We start from a 78-residue helical minibinder that rests its second and third helices against its target, a dinitrogenase iron-molybdenum cofactor biosynthesis domain-containing protein from Methanococcus. The structures and the changes in binding described here are all computed, and none has been measured.

The target sequence is: MKLCITSTGNTLESTFEQRFGRCPYFIIYDTDSKEFDAIENTNGDSAHGAGIGSAQEVVSKNIDVVISGNMGPNAKQVLDGENIKVYKGTGSTVLENIELFEKNELSEITQAGKPHQGM

The starting binder is: SPIVRRFRRGAEALAEEYEKIKATKDKAEKMRMMEELIAKLRILEKKIEKVATEEDEELQEILFEIDIIEDMADGLAQ

Much of the site is made of target loops. Two target arginines, R19 and R22, meet a cluster of binder acids: E45, E49, D67 and E70. From helix 2, the binder's I38 leans on target H48. From helix 3, I68 lies along target G113, K114 and P115, and D71 hydrogen-bonds to the backbone of target N74 and A75. We compare each candidate with the reference, meaning the best design so far, which for now is the start.

We begin with I68→M, which is predicted to be a step back from the reference. The isoleucine, on helix 3, sits against target G113, K114 and P115. With methionine, the complex cannot be modelled reliably, so we have no new contacts to inspect. Perhaps a longer, more flexible chain fits this loop less well than a branched one.

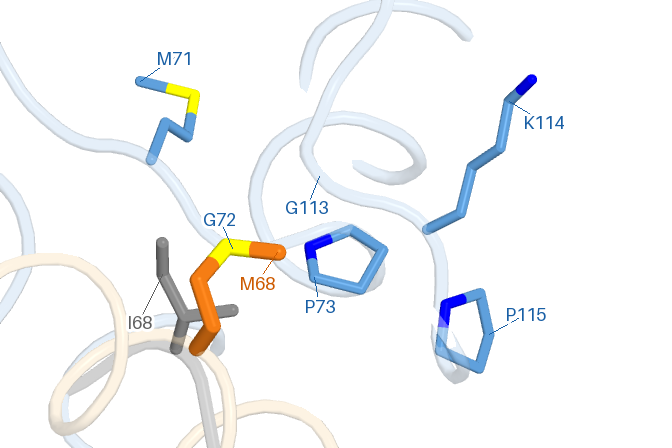
I68→M near target G113, K114 and P115, with the old side chain in gray, the new one in orange and target residues in blue. Throughout, dashed lines are the polar contacts of just the one model drawn; the text goes by what most predictions agree on, which may be fewer bonds.

With K30→R, predicted engagement of the target is comparable to the reference. This helix 2 position makes no lasting contact with the target as either lysine or arginine, and the positive charge is conserved, so the interface has little to notice. We keep the lysine.

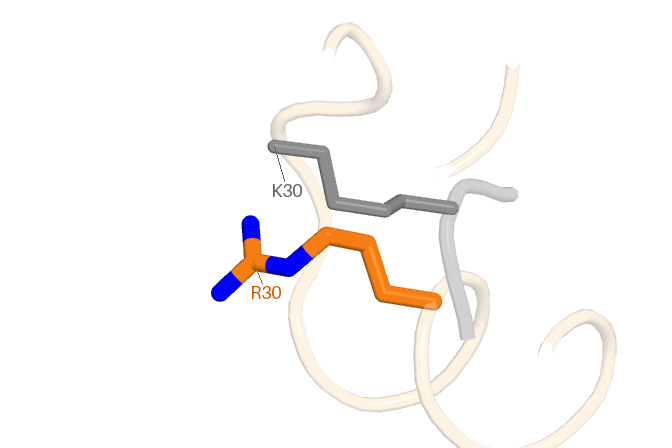
K30→R on the binder, with no target residue near enough to be drawn.

For D71→S, computed binding strength is far lower than for the reference. The aspartate nestles against target G72 and N74 and hydrogen-bonds to the backbone of N74 and A75, at the start of a target helix. Exposed backbone amides at such a spot are natural partners for a carboxylate. Serine is shorter and neutral and probably cannot fill that role, although the candidate gives no trustworthy bound structure to check.

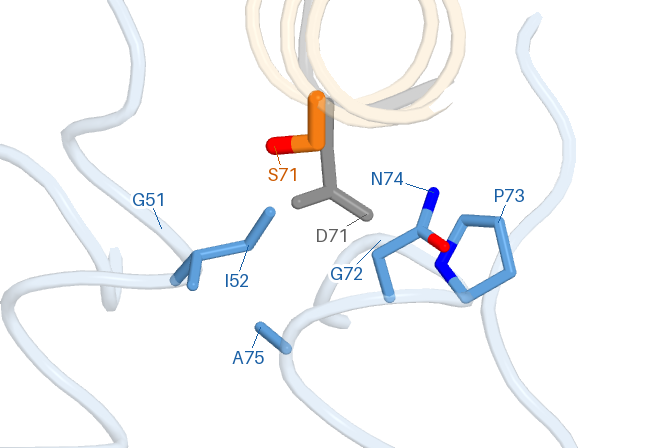
D71→S, laid onto the earlier design's pose, beside target G72, P73, N74 and A75.

Versus the reference, I68→V is predicted to bind worse. Valine touches the same target residues as isoleucine, G113, K114 and P115, so the list of partners does not explain the drop. Being one carbon smaller, it may fill the space less snugly. Taken with methionine, this suggests that the position cares about shape as well as hydrophobicity.

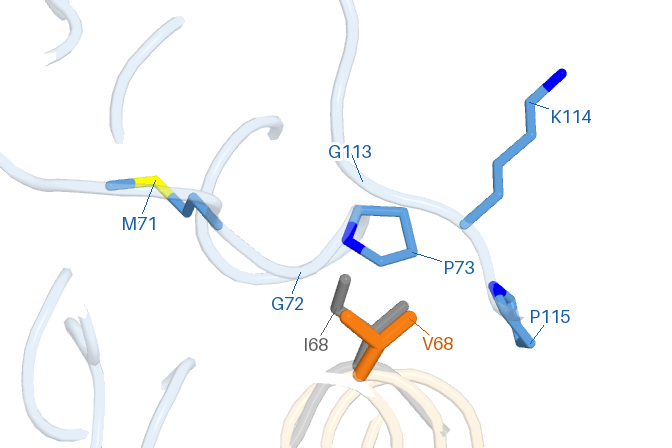
I68→V with target M71 to P73 and G113 to P115.

Next is E54→H, a predicted improvement on the reference. In the binder loop between helices 2 and 3, the glutamate only grazes target T15. Histidine settles against target T8 and T15 and hydrogen-bonds to target E17. A plausible reading is that an acid near another acid has given way to a ring that can both pack and donate a hydrogen bond. Elsewhere, binder R42 gains a salt bridge to target D45, and binder F64 leaves target N70. This candidate becomes the reference.

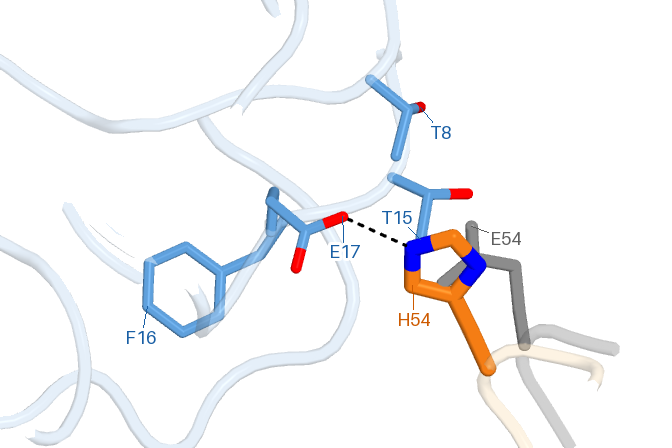
E54→H beside target T8, T15, F16 and E17.

The mutation E70→T leaves modelled engagement about where it was. On helix 3, the glutamate forms a salt bridge with target R22, whereas threonine merely brushes target A47. Meanwhile, binder R42 trades its packing against target R22 for a hydrogen bond to the backbone of target D45, and binder E65 meets target P115. These gains may offset the loss, or the bridge may contribute little. E70 stays.

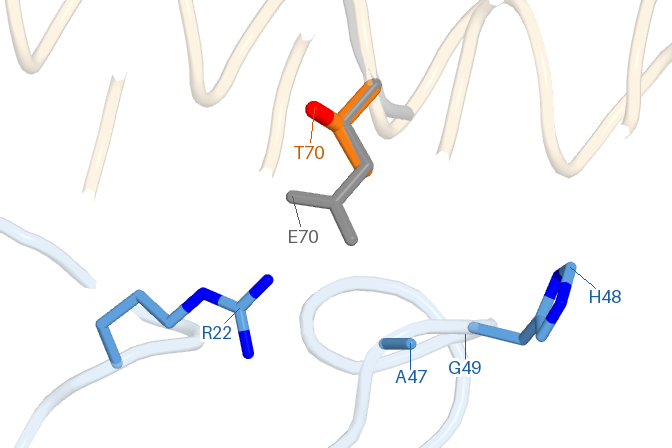
E70→T with target R22, A47, H48 and G49.

Predicted binding strength for E12→L is level with the reference. This glutamate, on helix 1, is at the very edge of the interface, just reaching target H116. Leucine finds no steady partner, so there seems little to lose or gain, and we do not adopt it.

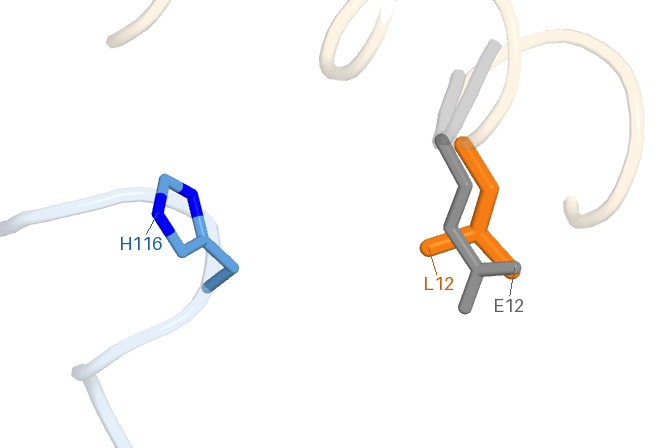
E12→L near target H116.

Against the reference, E61→H is expected to bind about equally well. The helix 3 glutamate has only a glancing contact with target M119, and histidine holds on to nothing consistently. Binder F64 regains its contact with target N70, with no evident benefit. The reference still carries E54→H alone.

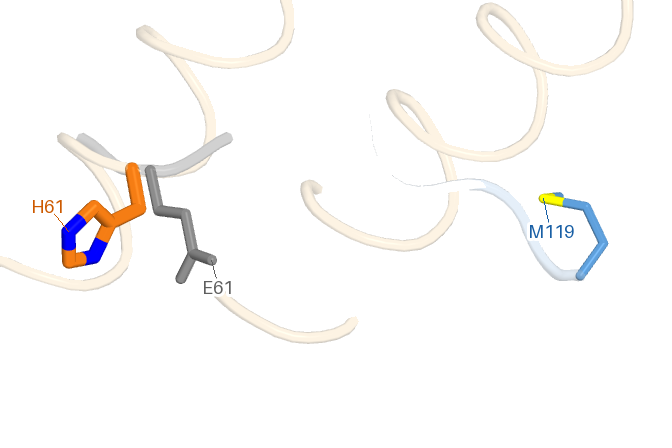
E61→H near target M119.

Now take F64→Q, which is predicted to be a large improvement on the reference. The phenylalanine, on helix 3, lies against target Q18 and R19. Glutamine keeps the packing against Q18 and adds hydrogen bonds to that residue and to the backbone of target N70. This polar patch seems better served by an amide, which can link two target loops, than by a ring that only covers them. Binder A15 also reaches target P115, and binder I68 extends onto target M71 and G72, while binder R42 loses its bridge to target D45. We carry E54→H + F64→Q forward.

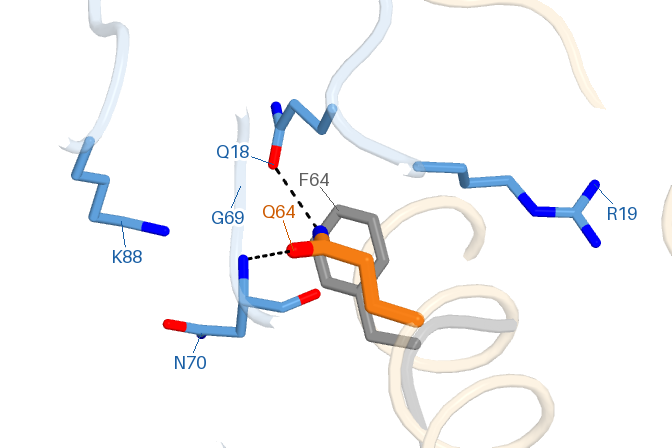
F64→Q among target Q18, R19, G69, N70 and K88.

With R42→H, computed engagement is comparable to this new reference. The arginine, on helix 2, presses against target R22, putting two positive charges close together. Histidine avoids that pairing, resting on target A47 and hydrogen-bonding to its backbone, but binder I68 loses touch with target P115. Relieving an apparent repulsion brings no net gain here, so R42 remains.

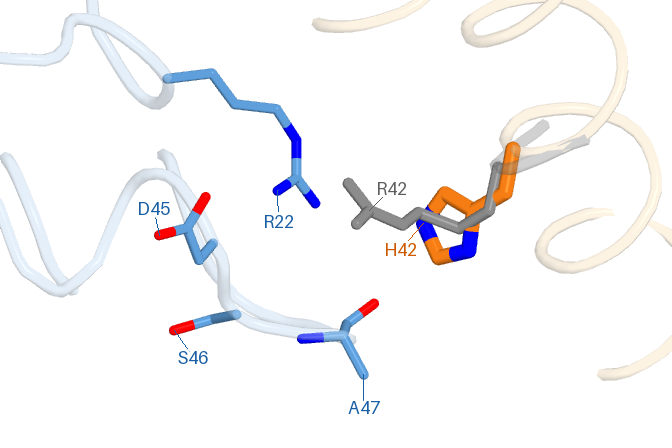
R42→H with target R22, D45, S46 and A47.

For E12→L, now tried with Q64 present, predicted binding strength again matches the reference. In this background the glutamate rests on target Q117, and leucine rests on target H116 instead. One peripheral contact replaces another, apparently of similar worth.

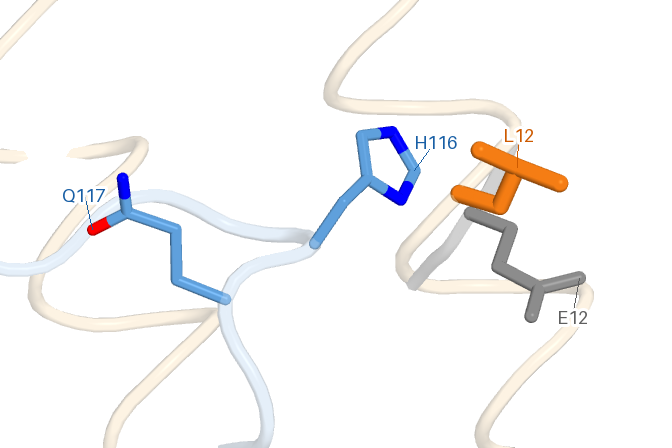
E12→L beside target H116 and Q117.

At the same position, E12→R is predicted to bind about as well as the reference. Arginine gives up target Q117 and only skims target M119, while binder I68 slips off target P115. An acid, a hydrophobe and a base all fare alike, which suggests that little depends on this side chain. We keep E12.

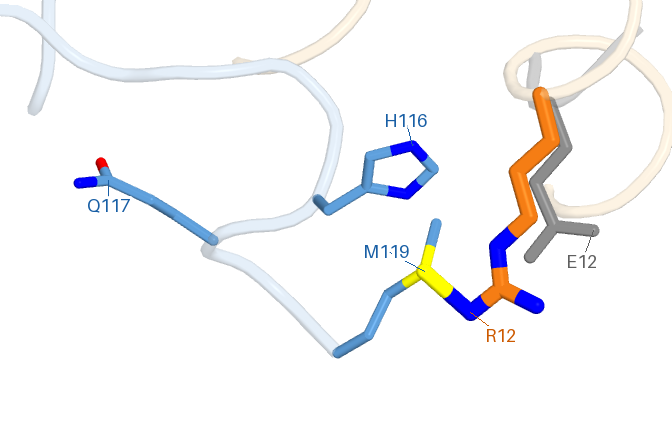
E12→R with target H116, Q117 and M119.

The candidate D67→Y comes out as a large predicted regression from the reference. The helix 3 aspartate forms a salt bridge with target R19. Tyrosine spreads over target R19, F20, G21, R22 and G51 and hydrogen-bonds to the backbone of G21, but the bridge is gone. So are the hydrogen bonds from binder H54 to target E17 and from binder Q64 to target Q18, along with binder A15's contact on target P115. New contacts elsewhere, including a bridge from binder R42 to target D45, do not make up for this. The bulky ring probably both removes a useful charge and disturbs the wider fit.

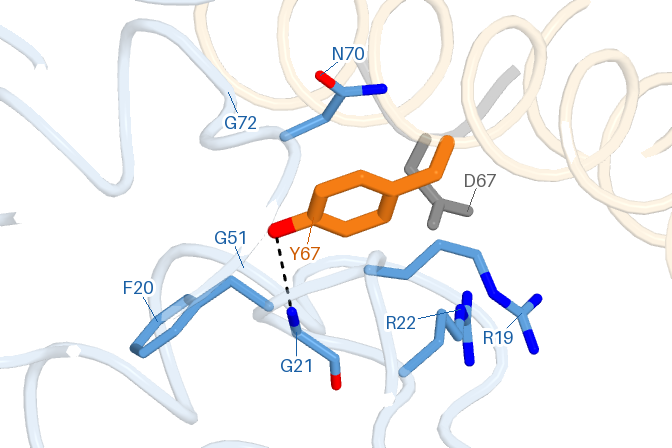
D67→Y among target R19, F20, G21, R22 and G51.

The effect of R42→K on predicted engagement is negligible. Lysine keeps a positive charge near target R22 but no longer packs against it, and binder I38 loses contact with target H48. Since arginine, histidine and lysine perform alike, position 42 appears fairly tolerant, and the reference is unchanged.

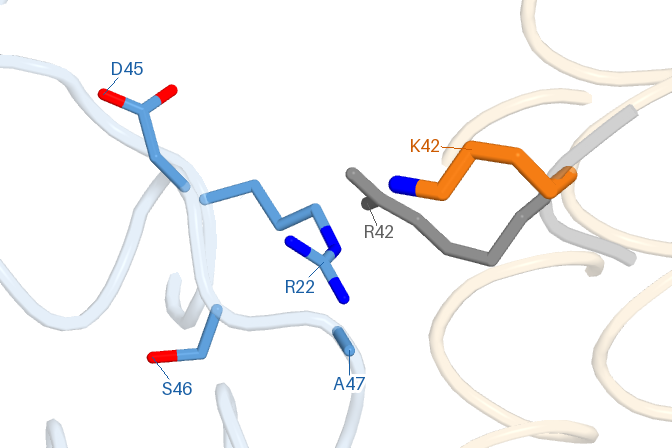
R42→K near target R22, D45, S46 and A47.

Modelled binding strength for D71→E is lower than for the reference. Glutamate still touches target G72 and N74 and still bonds to the backbone of N74 and A75. However, the hydrogen bond from the binder's own backbone to N74 disappears, and binder I68 loses target K114. Binder R42 gains a bond to target A47's backbone and binder Q64 meets target R19, without restoring the balance. The extra methylene may nudge helix 3 out of place. Recalling serine, we can infer that both charge and length matter.

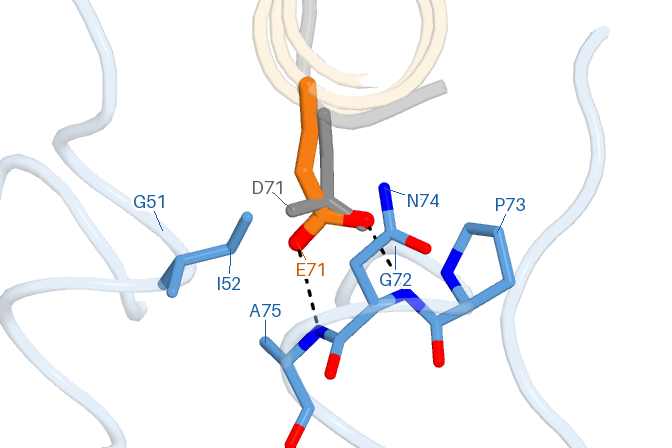
D71→E beside target G72, P73, N74 and A75.

Versus the reference, I38→Y is predicted to bind better. Both side chains reach from helix 2 to target H48, but tyrosine offers a broad aromatic face, which may suit the histidine ring. The neighbours adjust too. Binder E70 takes over from binder D74 in packing against H48 and bonds to the backbone of target G49, while binder R42 bonds to the backbone of target A47. The benefit may come partly through these shifts. We keep the tyrosine.

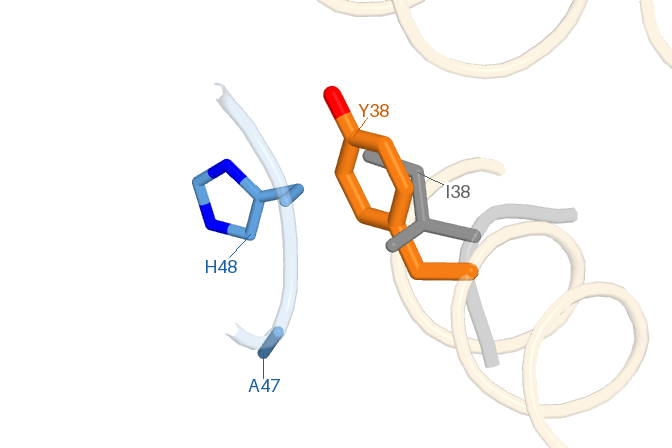
I38→Y with target A47 and H48.

The best design overall is therefore E54→H + F64→Q + I38→Y. It is predicted to bind far better than the start, and its interface is modelled with confidence.

Its sequence is: SPIVRRFRRGAEALAEEYEKIKATKDKAEKMRMMEELYAKLRILEKKIEKVATHEDEELQEILQEIDIIEDMADGLAQ

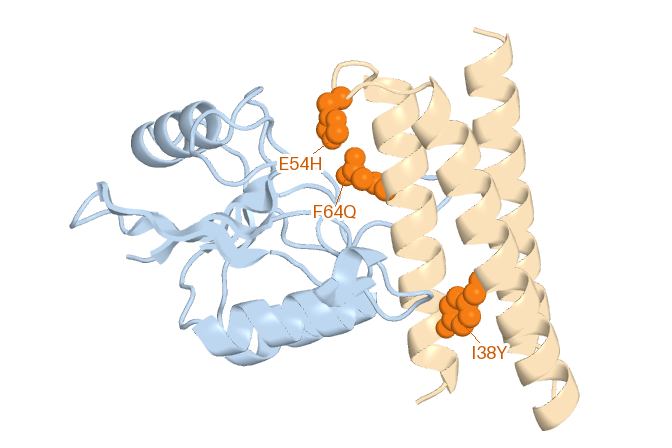
The whole final complex, with the target in pale blue, the binder in pale orange and the side chains of binder Y38, H54 and Q64 as orange spheres.

So what does this target want from a binder? The predictions favor an interface carried by helix 3. That means glutamine at 64 to hydrogen-bond with target Q18 and N70, aspartate at 67 facing target R19 and R22, isoleucine at 68 against the target loops around G72 and G113, and aspartate at 71 to meet the backbone of target N74 and A75. On the flanks, they favor histidine at binder position 54, next to target T8, T15 and E17, and tyrosine at 38, against target H48.

Binder positions 12, 30, 42, 61 and 70 tolerate the mutations tried, with no predicted gain. What the predictions advise against is a bulky, uncharged ring at 67, a purely hydrophobic ring at 64, and even conservative changes of size or shape at 68 and 71. On this surface, they reward a side chain that matches its partners in reach and chemistry over one that simply touches more of the target.